Biochemist: The target is a STAS/SEC14 domain-containing protein from Massilia: MMTDPGAALPPQLDVRVSGDLLLVEVQGEMNEAVLRACQLRVVELAHATGLRRVLYDARAMIAPGANIALMQQKLDDQLGGMKLRRAIVVPGAKLAYLARIAFFEGEDRVFYDDLDAAKAWLREGA

The starting nanobody, numbered sequentially along its chain, is: QVQLVESGGGLVQAGGSLRLSCAASGFTGRILVMGWYRQAPGKQRELVAAIFDDGDTDYADFVKGRFTISRGNAKNTVYLQMNSLSVEDTAVYYCATFILYAGSSEIYDYWGQGTQVTVSS

Modelled complex:
């Protein structure tokens, strides 16, 4: 599915600058369109702000099938030289497992139901 | 030190079967999930199957009922029964475990060295 860079974000997704972090809030059902919109918006904001630390709050997300995690891997192959540090906050073991597949390589960590720990890790070495 | 020991790989004819085994040791945290991944040359590492601490399982769509993940009596061992193998199943198969330590909210993943599965036509 093509995503227009100027299109409004889907209702499952909020991507914004929050202080020194890019904040992604995901809720409900994940699909390819939402995933692509999320990646595009994160990259746009990272370029615009120079920020590279991203907090994914996935505590309200419905666990998708494994194919969605593989799609995220493919999207990450297309980051070029952009290096992101990402913390993914999940509500349980199923999303933890899928997040680790999705963000398989790179400087990424998964946290169980703890935004504060995720933020602290993102800010280490700052 | 967490260690994962994999076994059971090898060469098999198309239509055949293999059983992979993985035992985890050296951990002090709670195992949340154990699973199998595979990576063929030139492809991304992909999920094959996972079994969670509550006994629930998850399978990749390509498995289509051909593989079964199960747990040994001790919850630190996992098996993958692979039936009706085809050439497309040729890959290195990796065991992985996901652990949550007491006093931490970070989930740690540990990986085996991989075992080669080769399916010949």
């Amino acid at each position: 599915m093509m995503t227009d860079p100027g299109a409004a974000l889907p209702p499952q997704l909020d991507v914004r600058v929050s202080g020194d972090l890019l904040l992604v809030e995901v809720q409900g059902e994940m699909n390819e369109a939402v995933l692509r919109a999320c990646q595009l918006r994160v990259v746009e904001l990272a370029h615009a702000t120079g920020l590279r630390r991203v907090l994914y709050d996935a505590r309200a997300m419905i666990a998708p099938g494994a194919n969605i995690a593989l799609m995220q891997q493919k999207l990450d192959d297309q980051l070029g030289g952009m290096k992101l540090r990402r913390a993914i906050v999940v509500p349980g073991a199923k999303l933890a497992y899928l997040a680790r597949i999705a963000f398989f390589e790179g400087e990424d960590r998964v946290f169980y139901d703890d935004l504060d720990a995720a933020k602290a890790w993102l800010r280490e070495g700052a | 030190q967490v260690q994962l020991v994999e076994s059971g790989g090898g060469l098999v004819q198309a239509g055949g079967s293999l059983r992979l085994s993985c035992a985890a040791s050296g951990f002090t945290g709670r195992i949340l999930v154990m699973g199998w991944y595979r990576q063929a040359p030139g492809k991304q590492r992909e999920l094959v199957a996972a079994i969670f601490d509550d006994g629930d399982t998850d399978y990749a769509d390509f498995v289509k009922g051909r593989f079964t993940i199960s747990r040994g009596n001790a919850k630190n061992t996992v098996y993958l029964q692979m039936n009706s193998l085809s050439v497309e199943d040729t890959a290195v198969y990796y065991c992985a475990t996901f652990i949550l330590y007491a006093g931490s909210s970070e989930i740690y993943d540990y990986w085996g060295q991989g075992t080669q599965v080769t399916v010949s036509s």

Structural biologist: All the structures and binding effects here are computed, and none has been measured.

Biochemist: The first trial is R30→S in the binder's CDR1. Does that arginine touch anything?

Structural biologist: It makes no lasting contact with the target, and predicted affinity is about the same after the mutation. Serine makes none either, which probably explains the indifference. The starting design remains the reference, the best so far against which each trial is compared.

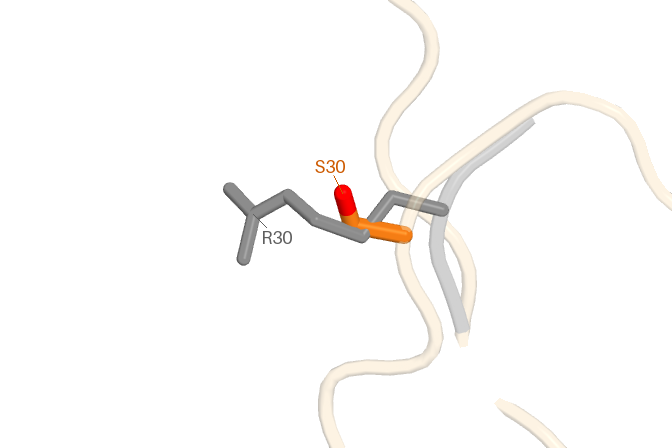
R30→S is shown with the old side chain gray and the new one orange; target residues, blue when present, are too distant to appear. Here and below, any dashes link polar atoms that lie close in one sampled model; some don't hold up in repeat predictions, and the text doesn't count them.

Biochemist: What about A102→E and D109→Q together, in CDR3?

Structural biologist: A102 has no stable partner, while D109 lies against target R100 and forms a salt bridge with it. The double mutant is predicted to bind more tightly and becomes the reference. E102 finds no partner, and Q109 only grazes R100. Binder L32 gains contact with target A93, while the framework loses contacts from Y37 to target I101 and from R45 and W111 to target F104. These shifts don't clearly explain the gain, and neither mutation can be credited alone.

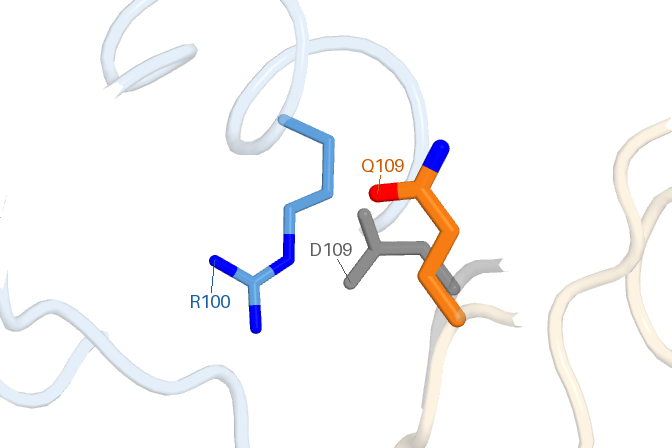
D109→Q is shown beside target R100.

Biochemist: And Y108→P, in the same loop?

Structural biologist: Y108 has no consistent contact with the target. Replacing it is predicted to diminish binding, so tyrosine stays. Proline makes no contact either, but it restricts the backbone and might disturb neighbouring I107, which hydrogen-bonds to the backbone of target V110.

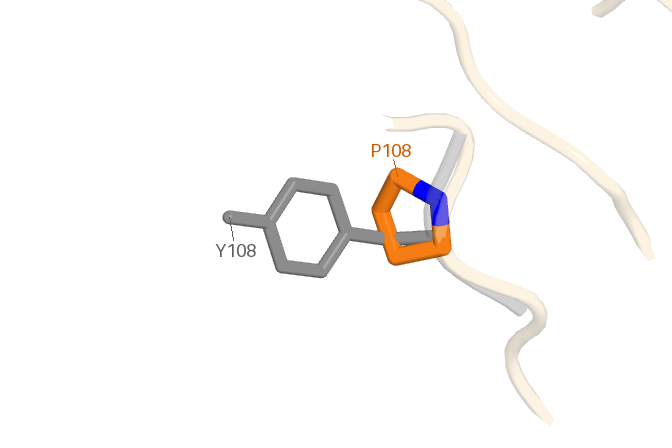
Y108→P is shown with no target residue near enough to draw.

Biochemist: How does F52→L fare in CDR2?

Structural biologist: F52 rests on A93, K94 and Y97 of a target helix. The mutant is a poorer predicted binder and is dropped. Leucine reaches only K94, and binder D56 loses its salt bridge to that lysine, although Q109 now settles against target R100. Reduced coverage of the helix is the likely cost.

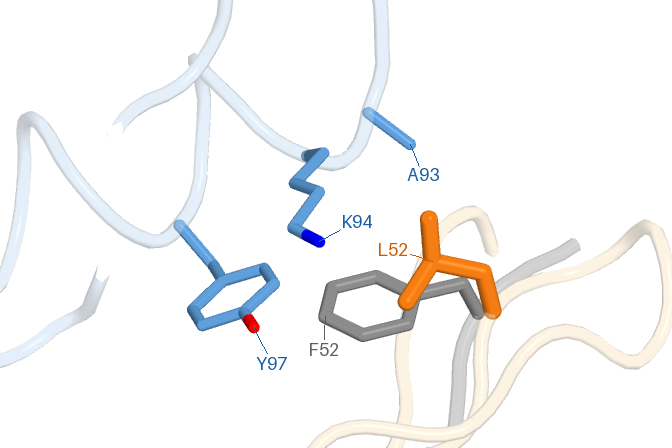
F52→L is shown with target A93, K94 and Y97.

Biochemist: What happens with Y101→P in CDR3?

Structural biologist: Y101 doesn't steadily engage the target. Predicted affinity increases, and P101 joins the reference. It has no lasting contact either, so contacts offer no explanation. Proline may favor a loop shape suited to binding at this position.

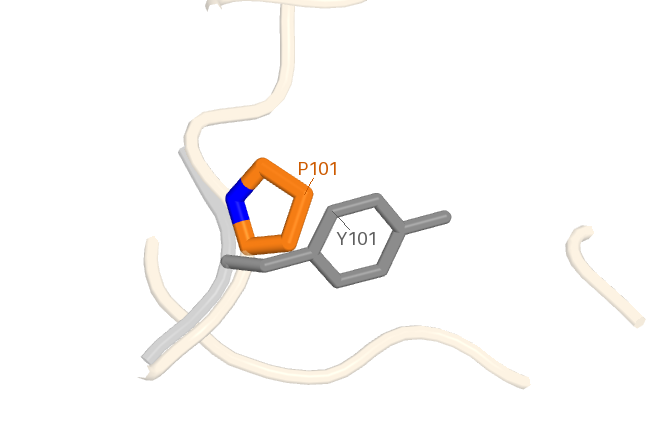
Y101→P is shown without any target residue in range.

Biochemist: What does V33→F do in CDR1?

Structural biologist: V33 nestles against target A93 and Y97. The mutant is predicted to bind far more weakly, so valine is retained. Phenylalanine keeps Y97 but loses A93, and binder D58 also loses its packing against Y97. The ring probably fits poorly in a space suited to a compact side chain.

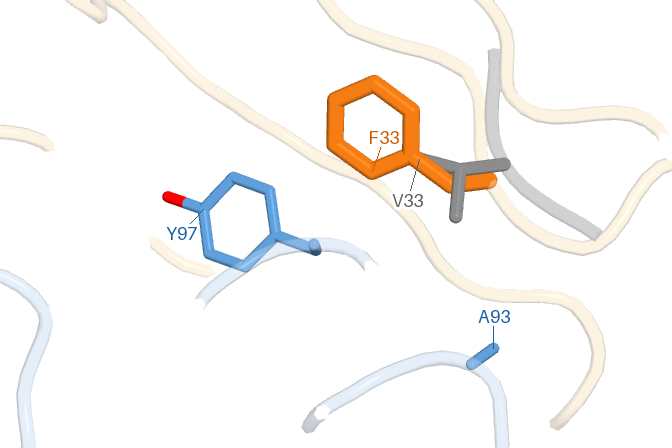
V33→F is shown with target A93 and Y97.

Biochemist: And F98→L in CDR3?

Structural biologist: F98 lies against A96, Y97 and R100 on the target helix. This mutation is predicted to boost binding and is carried forward. Leucine touches the same residues, so the partners alone don't explain it. A smaller, more flexible hydrophobic group may fit them more comfortably.

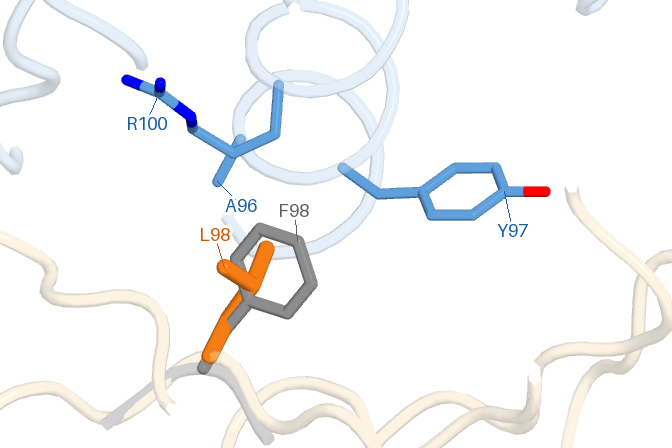
F98→L is shown with target A96, Y97 and R100.

Biochemist: What about L32→H in CDR1?

Structural biologist: L32 touches target A93. Predicted affinity decreases, and the reference keeps leucine. Histidine still meets A93, but binder V33 no longer does. A polar ring is plausibly a poorer match for alanine's methyl group, and may displace its neighbour.

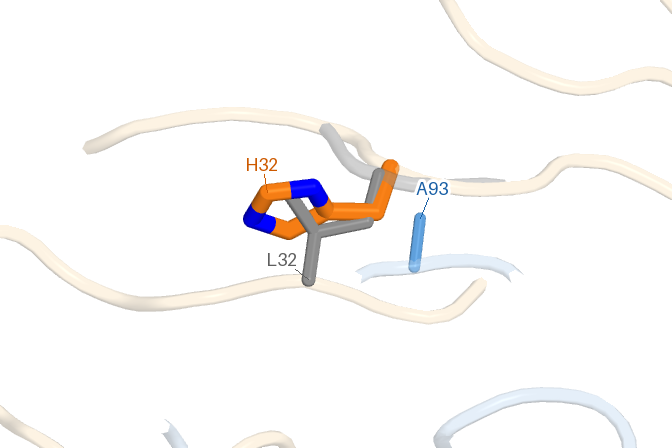
L32→H is shown beside target A93.

Biochemist: How do L100→M and E106→D work together in CDR3?

Structural biologist: L100 leans on target Y112, while E106 packs against target R109 and F111 and forms a salt bridge with R109. The pair is predicted to be harmful, and neither is kept. Methionine still touches Y112. Aspartate retains the salt bridge and the F111 contact but loses the packing against R109. Its shorter reach could be responsible, though this trial can't separate the two mutations.

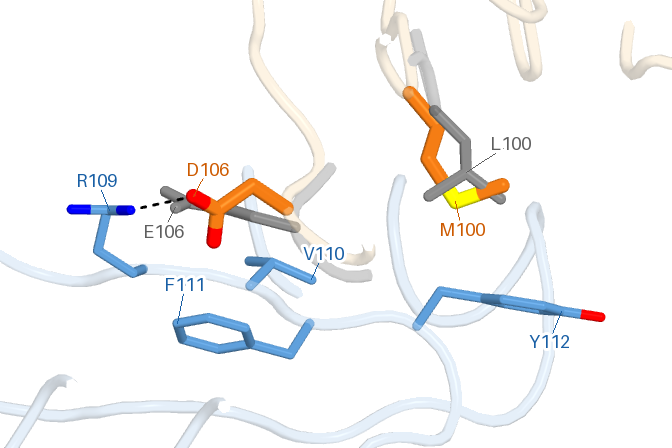
L100→M and E106→D are shown with target R109, V110, F111 and Y112.

Biochemist: Back in CDR2, what does F52→I do?

Structural biologist: The phenylalanine spans target A93, K94 and Y97. Predicted binding is essentially unchanged, and F52 stays. Isoleucine preserves all those contacts, unlike leucine, which suggests that covering this patch matters more than having an aromatic ring.

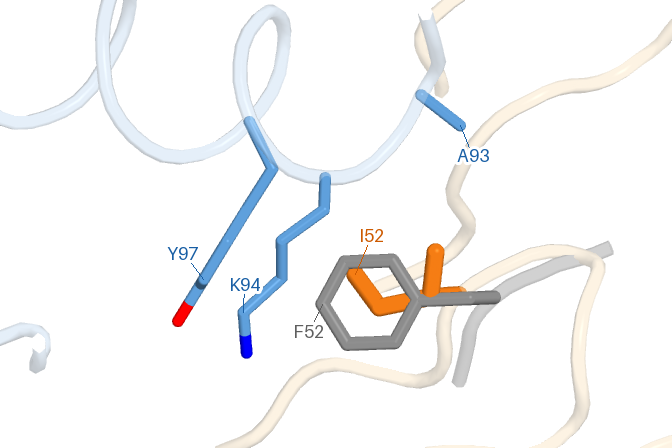
F52→I is shown with target A93, K94 and Y97.

Biochemist: And V33→W in CDR1?

Structural biologist: Valine again starts against target A93 and Y97. The mutant is predicted to bind more weakly and is set aside. Like phenylalanine, tryptophan keeps only Y97. It is larger yet does less predicted damage, so size alone isn't the explanation, but both rings seem unable to reproduce valine's fit against A93.

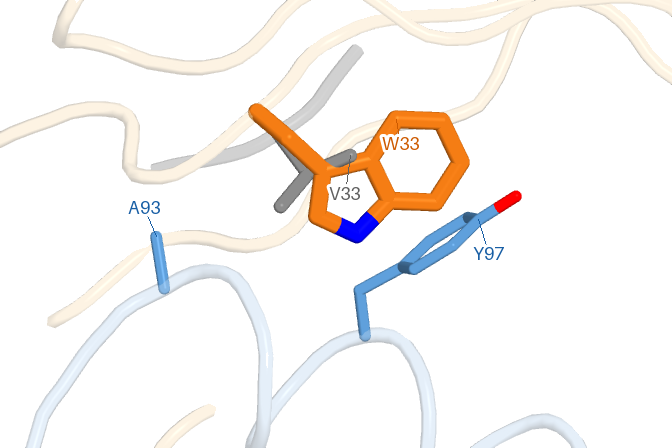
V33→W is shown with target A93 and Y97.

Biochemist: What comes of D58→M in CDR2?

Structural biologist: D58 touches target Y97 and hydrogen-bonds to it. The mutation is predicted to be harmless, with no clear advantage, so the reference stands. Methionine gives up the hydrogen bond and rests against the target's A66, Y97 and L98. The wider nonpolar contact may compensate.

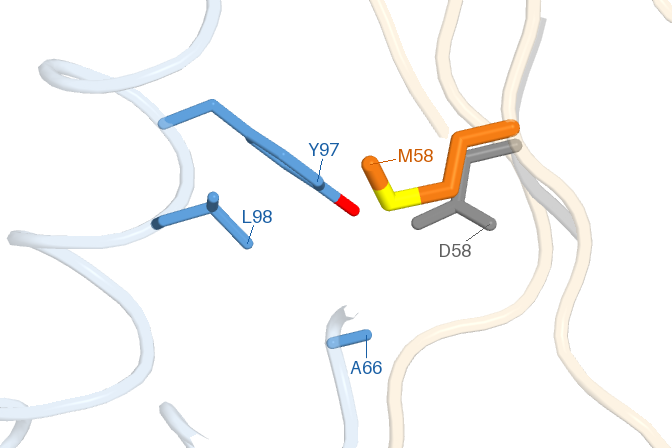
D58→M is shown with target A66, Y97 and L98.

Biochemist: And D58→Y, replacing that same partner of target Y97?

Structural biologist: Predicted affinity holds about level, and aspartate stays. Tyrosine lies against target A66 and Y97. Binder L47 switches from target Y97 to I101, and binder D54 gains a salt bridge with target K94. These changes may roughly offset the missing hydrogen bond.

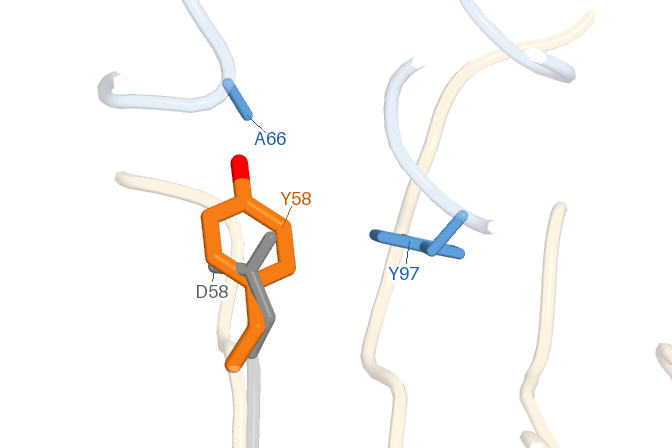
D58→Y is shown with target A66 and Y97.

Biochemist: What about S105→N in CDR3?

Structural biologist: S105 makes a backbone-to-backbone hydrogen bond with target Y112, and both touches and hydrogen-bonds to target D114. The mutant is a comparable predicted binder and isn't adopted. Asparagine keeps all these interactions, probably because the backbone pairing is undisturbed and another small polar residue can serve D114.

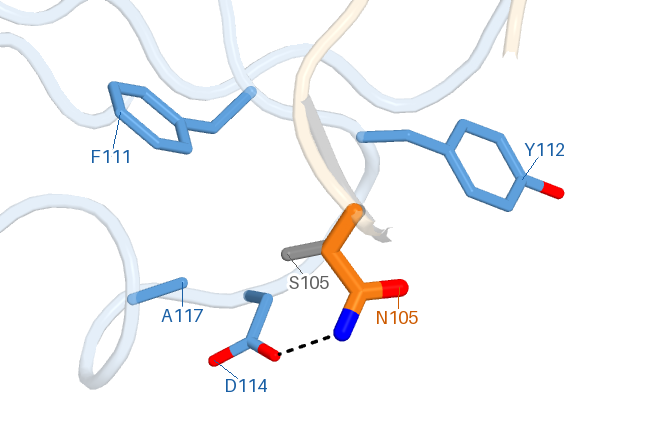
S105→N is shown with target F111, Y112, D114 and A117.

Biochemist: How does D58→S turn out in CDR2?

Structural biologist: The aspartate supplies packing and a hydrogen bond to target Y97. Predicted binding hardly moves, leaving the reference as it is. Serine only brushes Y97, while binder D54 again picks up a salt bridge with target K94. With such different replacements tolerated, the hydrogen bond looks dispensable.

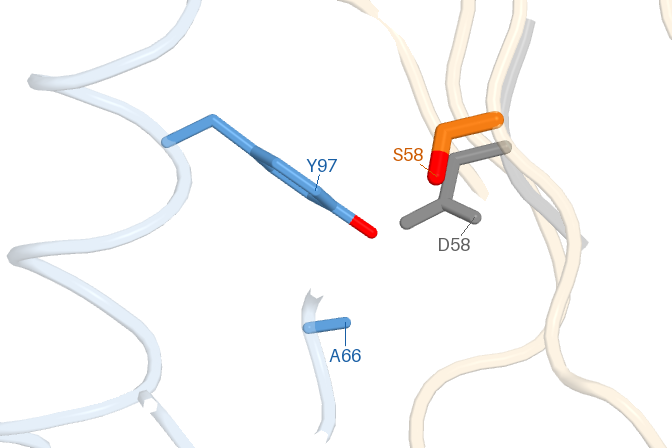
D58→S is shown with target A66 and Y97.

Biochemist: And nearby D56→N?

Structural biologist: D56 sits against target K94 and forms a salt bridge with it. The mutation is predicted to be roughly neutral and isn't carried forward. Uncharged asparagine has no persistent target contact, so the salt bridge apparently contributes little, perhaps because water competes for both charges.

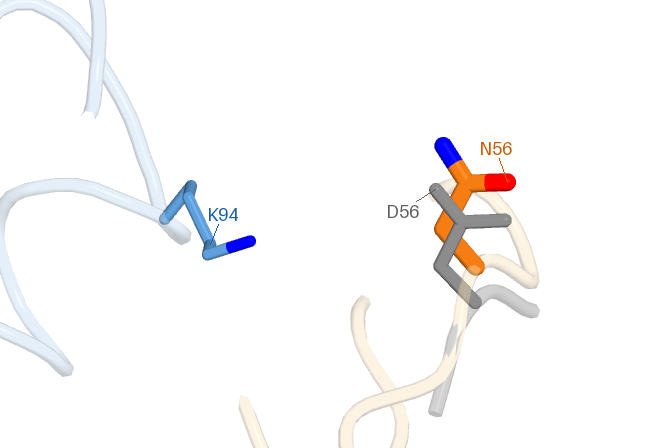
D56→N is shown beside target K94.

Biochemist: What does E106→M do in CDR3?

Structural biologist: E106 lies along target R109 and F111, pairing its charge with the arginine. Predicted affinity is much the same, so glutamate remains. Methionine loses the salt bridge but packs against both residues and reaches target W121, while binder Q109 gains a hydrogen bond to target R100. Those additions may make up for the charge, and reach may matter as much as charge here.

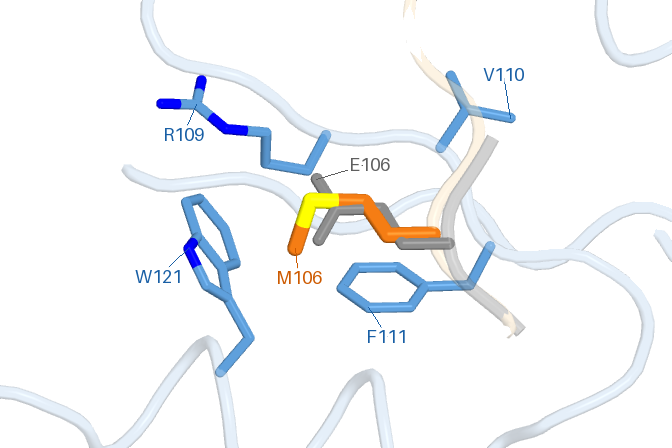
E106→M is shown with target R109, V110, F111 and W121.

Biochemist: Which design comes out best overall?

Structural biologist: The one carrying F98→L, Y101→P, A102→E and D109→Q. It is a far better predicted binder than the start, and its interface is modelled with confidence. Its sequence is: QVQLVESGGGLVQAGGSLRLSCAASGFTGRILVMGWYRQAPGKQRELVAAIFDDGDTDYADFVKGRFTISRGNAKNTVYLQMNSLSVEDTAVYYCATLILPEGSSEIYQYWGQGTQVTVSS

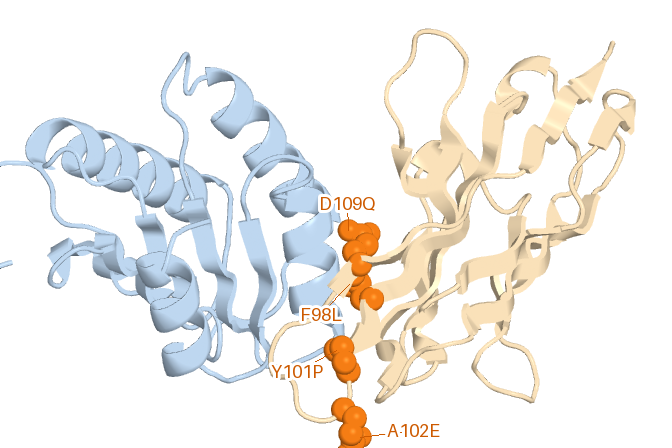
The final complex is shown with the target pale blue, the binder pale orange and the side chains that differ from the start as orange spheres.

Biochemist: So what does this target want from a binder?

Structural biologist: The predictions favor well-fitted hydrophobic side chains over the target helix from A93 to R100, especially around Y97. On the binder, that means leucine at 32, compact valine at 33, phenylalanine or isoleucine at 52, and leucine rather than phenylalanine at 98. Binder L47 and A50 also flank Y97, and R45 meets target F104.

They also favor CDR3 running alongside the target strand from R109 to Y112. Binder 105 and I107 supply backbone hydrogen bonds, and L100 covers target Y112. Serine or asparagine suits 105, and a long side chain such as glutamate or methionine suits 106. Proline at 101 is favored despite making no direct contact, as is the combination of E102 and Q109. Binder positions 30, 56 and 58 tolerate the replacements tried, and several salt bridges appear expendable.

The changes predicted to weaken binding, and so to avoid, are aromatic rings at 33, histidine at 32, leucine at 52, proline at 108, and M100 combined with D106.